User: The target is a DUF1801 domain-containing protein from Ideonella alba, and its site mixes aromatic rings with charged and polar side chains across strands and loops. How can a helical minibinder cover the greasy surfaces while satisfying the polar groups between them?

Target: MAERLDALICEAVPGVSKAVRWNSPMYGIPGQGWFVSFHIFTGFVKLTFFKGTSLRPPPPGGSAQEARWINLVEGALDEEQVLAWIRQAAALPGWGKF

Starting binder: MSPLEEAYDEIERRAEEAGSPAEFTYEEALDIVDEAIEGLPAEFRASRQRWWERAKRQSRDEGLEGVLNDLFLLILDYAEAQYERRARRRRQ

The predicted pose of the binder on its target:
Amino acid sequence: MAERLDALICEAVPGVSKAVRWNSPMYGIPGQGWFVSFHIFTGFVKLTFFKGTSLRPPPPGGSAQEARWINLVEGALDEEQVLAWIRQAAALPGWGKF
Amino acid sequence: MSPLEEAYDEIERRAEEAGSPAEFTYEEALDIVDEAIEGLPAEFRASRQRWWERAKRQSRDEGLEGVLNDLFLLILDYAEAQYERRARRRRQ
């Protein structure tokens, strides 16, 4: 799962910047900010879009802040939807401009 | 280091030192985050507290990993709020 998510993100955003902070791979664009991260849990991977409330359709998980997420179970990855979210998120201002 | 980052390090340390869930529980980790939010400057507390309450309900089945992941997101949110406050003050 994690290798596949990394491949999808890198394919959608060539030359994307990567970092690992607080046990979470993060992806971003210099001058624009971080737009997505994921964290490996027992039994699923949580894919989090930091400005997820601006995505259509918005990912199902989230709080009152802008971050939204989806828990991805092995064998149930909708790659077309995930690519669509990644492309939308990468076109928007992100978190933590660097 | 912010109170949120200190809480992350403390939870990670205690989880690693514990030999079983009885030695460091999910509820104890939640209390550490609650205290960390109370340790923020007053102007940042309410928004982070509301977010935290919603996140806890949505991730309650994710255990300690969920607490650390939610705290990660709180750290990012707080850093952005601090940056935005500084930017507003420079414009004035």

Model: That depends on each side chain's shape as well as its chemistry. All structures and binding effects discussed here come from prediction rather than measurement. Each variant is built on and compared with the baseline, the best design so far.

User: What do W51K, E62K and F72Y do together?

Model: The modelled interface deteriorates sharply, and the binder has no reliable placement. In the starting design, its Trp51 hydrogen-bonds to target Ser63, its Glu62 forms a salt bridge with target Lys46, and its Phe72 lies against target Trp22, Met26 and Phe50. A lysine facing Lys46 could be repelled, but the edits' effects cannot be separated. The start remains the baseline.

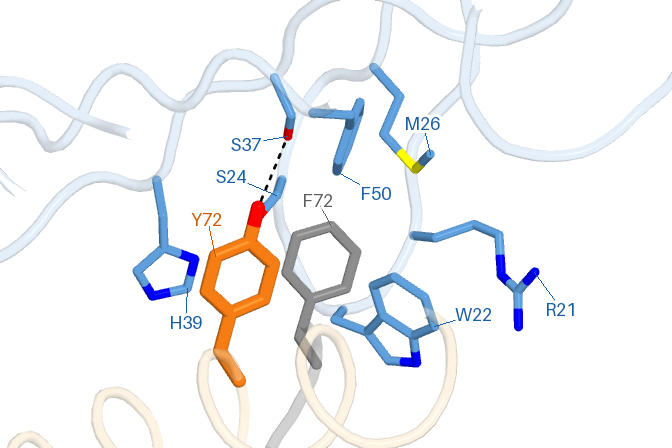
F72Y, with the old side chain in gray, the new in orange, and target residues including Trp22, Met26 and Phe50 in blue. Dashes in these pictures mark polar contacts in a single prediction; a bond that most other predictions lack is treated as absent in the text.

User: What about E12Q, Q58E and N69F?

Model: The modelled interface improves, and all three edits enter the baseline. On binder helix 4, Asn69 touched target His39 and Phe41; Phe69 also reaches target Lys46, Thr48 and Trp69. The ring plausibly fills this aromatic patch better, though it is not tested alone. Binder positions 12 and 58 give up hydrogen bonds to target Asn23 and the Gly62 backbone, respectively.

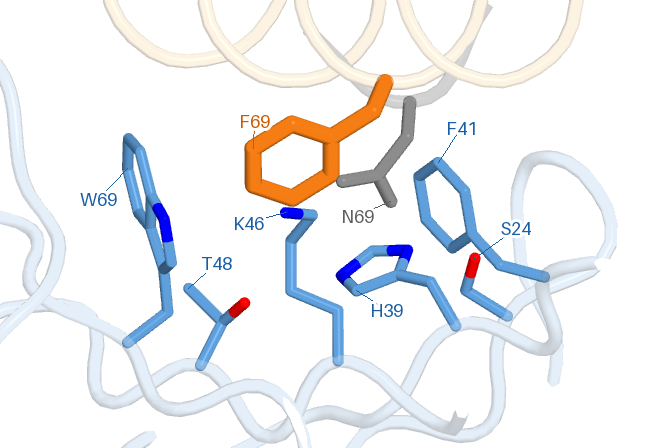
N69F among target His39, Phe41, Lys46, Thr48 and Trp69.

User: How does E62I fare?

Model: It makes the modelled interface deteriorate badly and is dropped. Glu62, on binder helix 3, rests against target Phe41 and pairs with target Lys46. No trustworthy complex emerges with isoleucine, which is greasy but uncharged, suggesting that the salt bridge matters here.

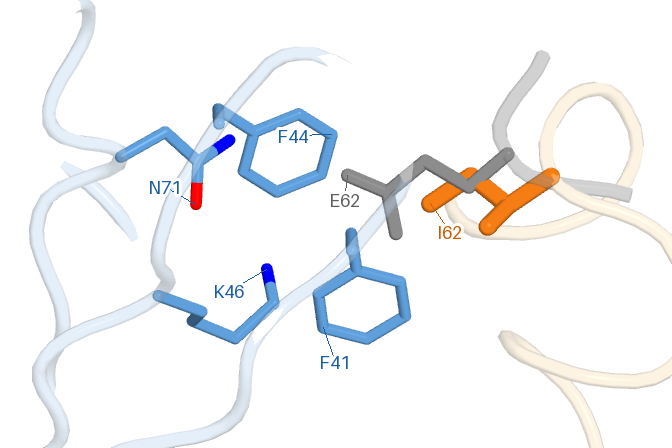
E62I beside target Phe41, Phe44 and Lys46.

User: And E80Y?

Model: The modelled interface deteriorates, so Glu80 stays on binder helix 4. Tyrosine still lies against target Trp95 but loses the salt bridge to target Lys51. That pairing seems worth more than relief from the like charge of nearby target Glu66.

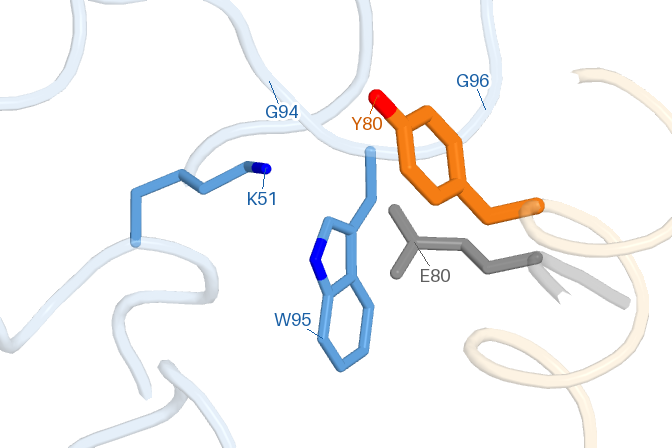
E80Y near target Lys51 and Trp95.

User: What happens with W51E, G66D and F69N?

Model: There is a large deterioration in the modelled interface, with no dependable binding position, and none is kept. The binder gives up the Trp51 ring against target Ser63 and Gln65, and the Phe69 ring in the aromatic patch. Its Gly66, which only grazed target Phe41, acquires a charged side chain. Any of these could contribute.

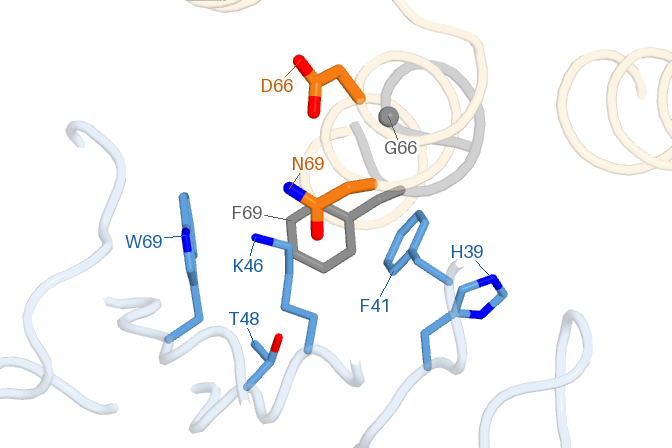
F69N and G66D with target His39, Phe41, Lys46 and Trp69.

User: How about Y8R, E65Q and I75L?

Model: The modelled interface deteriorates steeply and the binder's placement becomes uncertain, so the baseline holds. There, binder Tyr8 and Ile75 both touch target Trp22, while binder Glu65 hydrogen-bonds to the backbone and side chain of target Thr42. Contacts with separate loops are edited at once, so no single edit can take the blame.

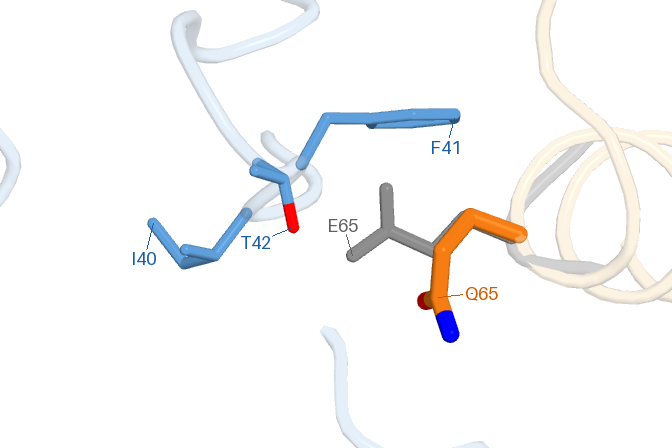
E65Q near target Ile40, Phe41 and Thr42, with the variant laid onto the earlier design's pose.

User: What does I75F do?

Model: It causes a severe deterioration of the modelled interface and is discarded. The new ring on binder helix 4 still meets target Trp22, but neighboring binder Leu76 loses both its Trp22 contact and its backbone hydrogen bond to target Trp95. The extra bulk may shift the helix, at a cost that a new salt bridge from binder Glu5 to target Arg21 does not repay.

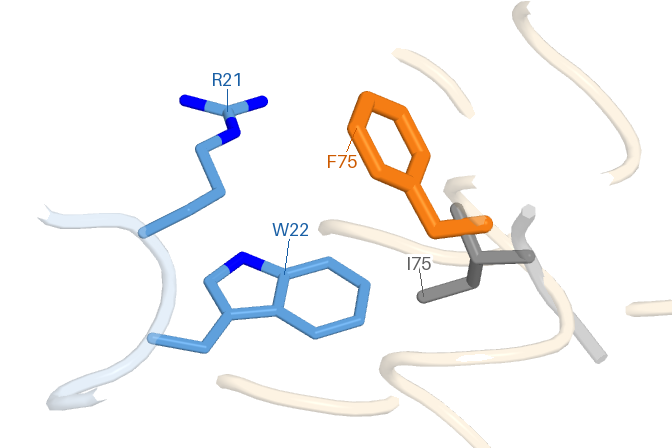
I75F beside target Arg21 and Trp22.

User: And R54I, L73Y and D77T together?

Model: The modelled interface deteriorates greatly, leaving no credible arrangement, and the baseline stands. Binder Arg54 and Asp77 only brushed target Ala64 and Gln65, respectively, whereas binder Leu73 sat against target Trp69. Tyrosine may be too large there, although the other edits could also matter.

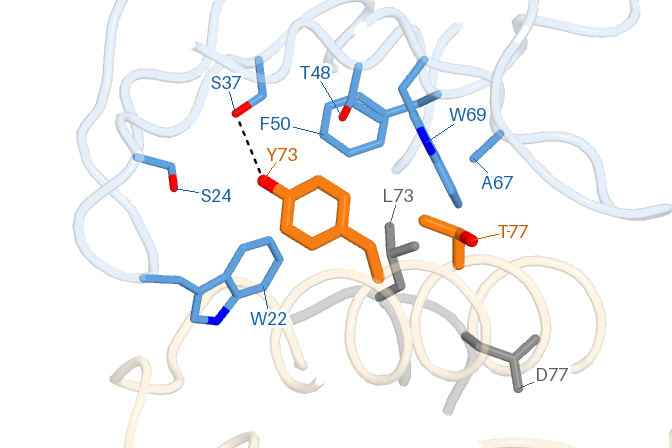
L73Y and D77T with target Thr48, Phe50, Ala67 and Trp69.

User: What about W51K alone?

Model: With this edit the modelled interface improves, and W51K joins the baseline. Lys51, on binder helix 3, keeps contact with target Gln65 but leaves target Ser63, which now hydrogen-bonds to binder Glu58. Binder Arg54 also settles against target Ala64. A flexible, polar side chain may suit this loop better than a bulky indole. The earlier setback involving W51K therefore probably reflects its companion edits.

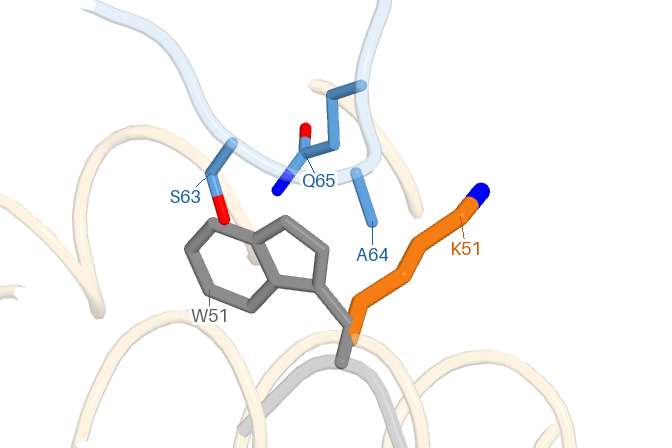
W51K alongside target Ser63, Ala64 and Gln65.

User: And I75L alone?

Model: The modelled interface deteriorates, so isoleucine stays. Leucine still touches target Trp22, but binder Leu76 no longer does, and binder Glu58 loses its hydrogen bond to target Ser63. Since leucine and isoleucine are the same size, where the side chain branches appears to matter.

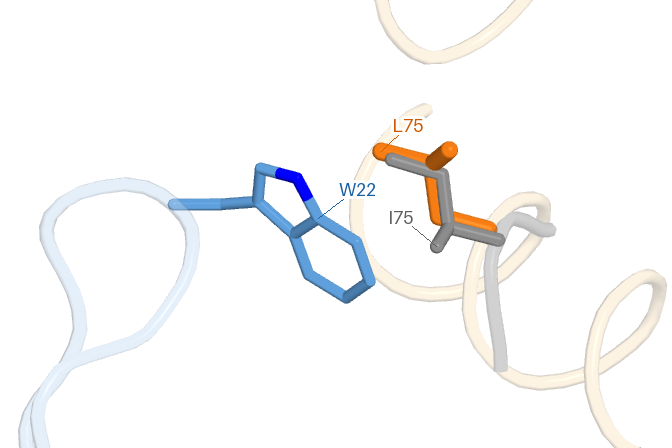
I75L next to target Trp22.

User: What follows from Y8K?

Model: A sharp deterioration of the modelled interface follows, and the edit is rejected. Tyr8, on binder helix 1, lies against target Trp22 and hydrogen-bonds to its backbone. With lysine, the binder cannot be placed reliably. Lysine can donate a hydrogen bond, but presumably cannot replace a broad ring that holds its donor in position.

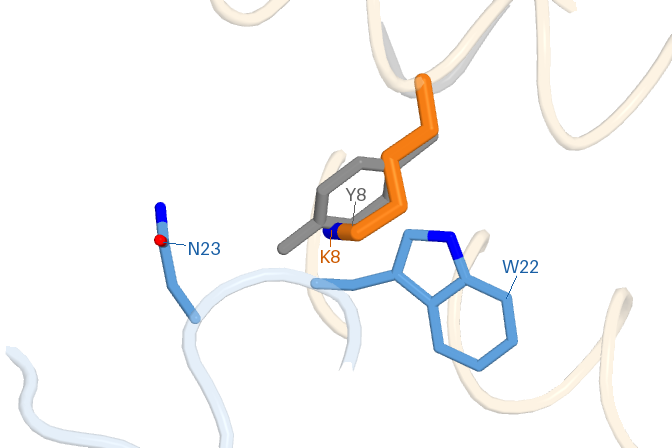
Y8K near target Trp22 and Asn23.

User: How does I75N compare?

Model: The modelled interface deteriorates heavily, and binder Ile75 remains. Asparagine keeps contact with target Trp22, while the hydrogen bond from binder Glu58 to target Ser63 disappears. A polar amide is probably a poor substitute for hydrocarbon against the indole, even when the two still touch.

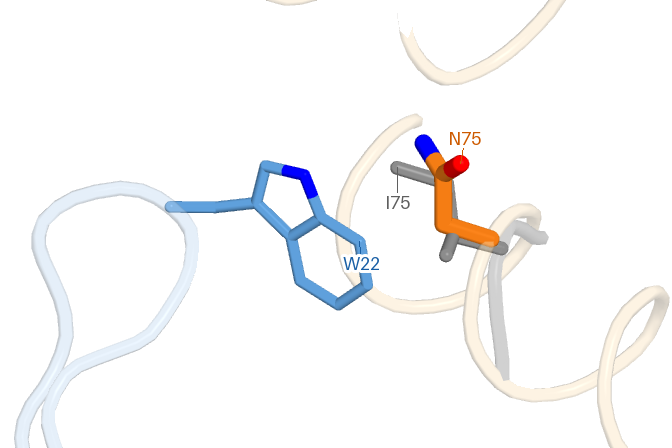
I75N beside target Trp22.

User: What about L73F?

Model: Here the modelled interface deteriorates severely, so leucine is retained. On binder helix 4, Leu73 contacts target Ala67 and Trp69, whereas Phe73 meets target Thr48 and Phe50. Farther along, binder Leu76 loses its hydrogen bond to target Trp95, and binder Glu80 its salt bridge to target Lys51. Accommodating the ring may unseat that stretch of helix.

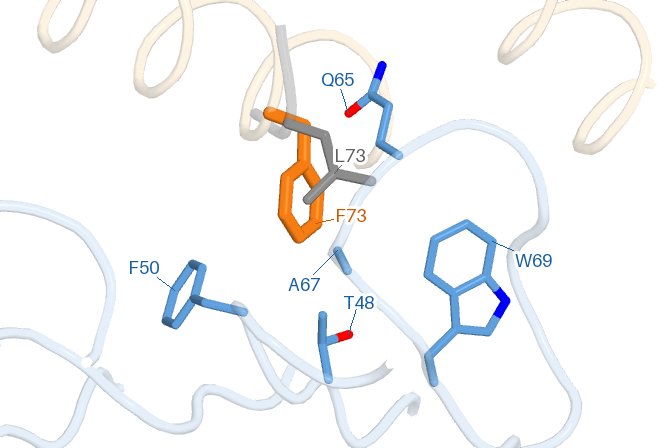
L73F among target Thr48, Phe50, Ala67 and Trp69.

User: What does F69Y change?

Model: The modelled interface deteriorates by a wide margin, and binder Phe69 is kept. Tyrosine hydrogen-bonds to target Thr48 but loses the packing against that residue and target Trp69. Binder Glu58 also lets go of target Ser63. The patch seems to fit a plain ring, with little room for an added hydroxyl.

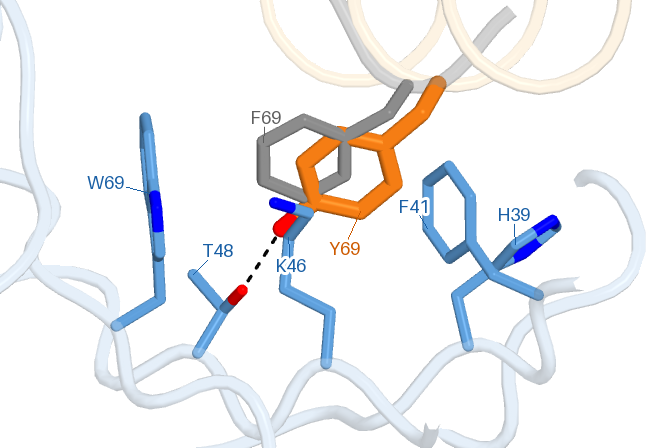
F69Y with target His39, Phe41, Lys46, Thr48 and Trp69.

User: And E5G, Q12T and E58K?

Model: Together they make the modelled interface deteriorate drastically, with no convincing complex, and none carries forward. In the baseline, binder Glu5 touches target Trp22, binder Gln12 skims target Asn23, and binder Glu58 hydrogen-bonds to target Ser63. Glycine could loosen helix 1, and the charge reversal could disrupt the Ser63 contact, but neither is isolated.

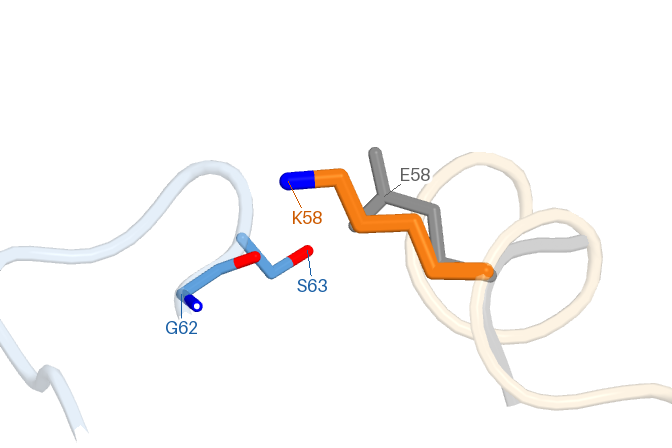
E58K near target Gly62 and Ser63, with the variant laid onto the earlier design's pose.

User: How does F72I fare?

Model: It improves the modelled interface and becomes part of the baseline. Phe72, on binder helix 4, touched target Trp22, Met26, His39 and Phe50; Ile72 keeps only Trp22. Binder Glu5 also stops packing against Trp22. These losses do not explain the gain, though a smaller side chain might let the helix sit more comfortably.

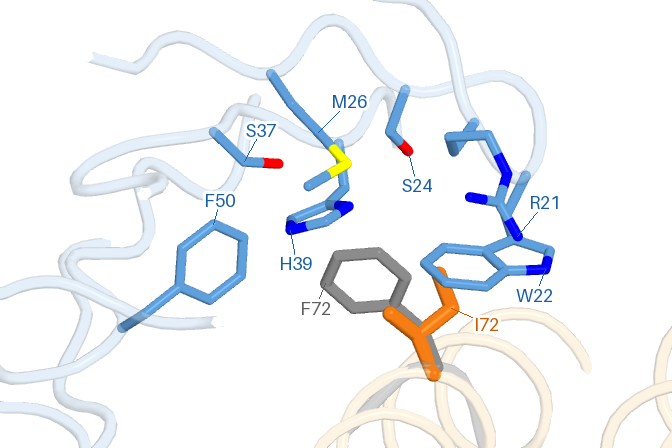
F72I among target Trp22, Met26, His39 and Phe50.

User: What about Q49R?

Model: The modelled interface is essentially unchanged, and the baseline keeps glutamine. Neither side chain at this position on binder helix 3 makes a lasting contact with the target, which fits the neutral result.

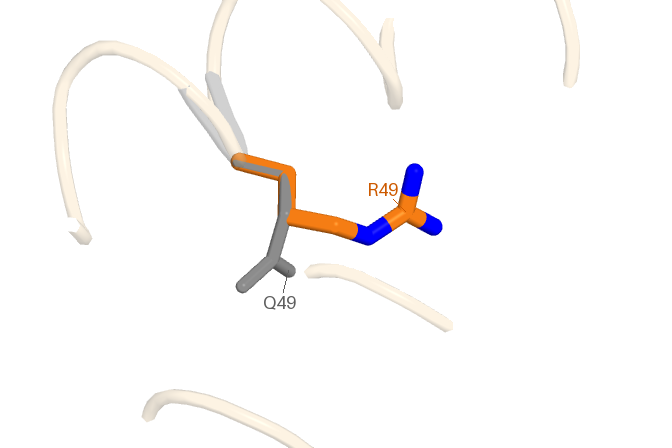
Q49R, with no target residue close enough to be drawn.

User: What happens with D61G?

Model: The modelled interface deteriorates sharply, so Asp61 stays on binder helix 3. Neither residue steadily touches the target, yet binder Glu58 loses its hydrogen bond to target Ser63, and binder Glu62 its contact with target Phe44. Glycine's flexibility may weaken the helix that presents these neighbors.

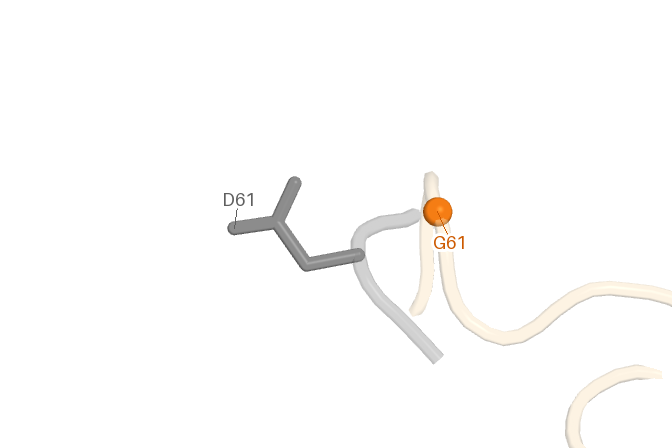
D61G, with no target residue near enough to show.

User: And L30A?

Model: This edit makes the modelled interface deteriorate and is left out. Position 30, on binder helix 2, has no persistent target contact before or after, so contacts offer no explanation. Shortening leucine might weaken the binder's own packing.

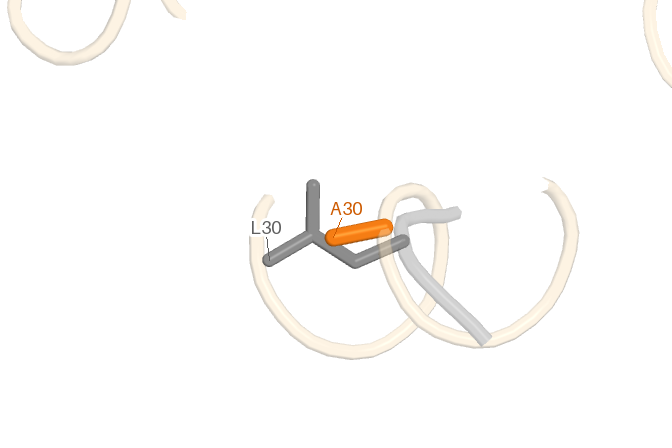
L30A, with no target residue within drawing range.

User: Which design is best overall?

Model: The one carrying E12Q, W51K, Q58E, N69F and F72I. Its modelled interface improves greatly over the start and is predicted with confidence.

Final binder: MSPLEEAYDEIQRRAEEAGSPAEFTYEEALDIVDEAIEGLPAEFRASRQRKWERAKRESRDEGLEGVLFDLILLILDYAEAQYERRARRRRQ

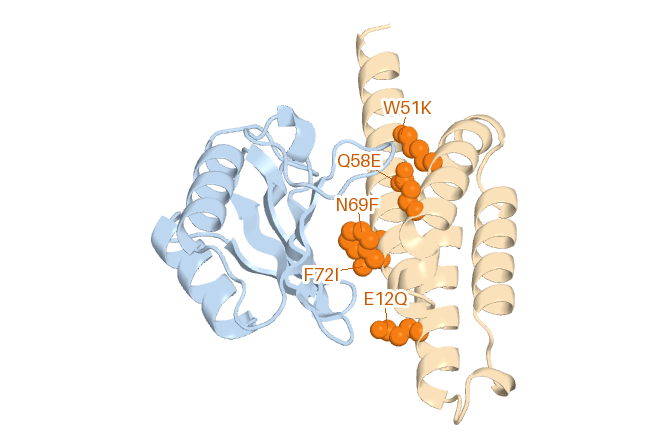
The whole final complex, with the target in pale blue, the binder in pale orange and side chains that differ from the start as orange spheres.

User: What does this target want from a binder?

Model: The predictions favor a closely fitted hydrophobic face on binder helix 4. That means phenylalanine at 69 against target His39, Phe41 and Trp69, leucine at 73 against target Ala67 and Trp69, and isoleucines at 72 and 75 against target Trp22. Binder Tyr8 adds a ring and a hydrogen bond at Trp22, while binder Leu76, never edited, spans target Trp22, Phe50 and Trp95.

Around that face, they favor binder glutamates at 62 and 80, paired with target Lys46 and Lys51, and lysine over tryptophan at binder position 51. Binder Glu58 and Glu65 hydrogen-bond to target Ser63 and Thr42, though neither is tested alone. They disfavor removing those salt bridges, placing rings at binder positions 73 or 75, adding polarity at 69 or 75, and trimming residues such as binder Leu30 and Asp61 that may support the fold.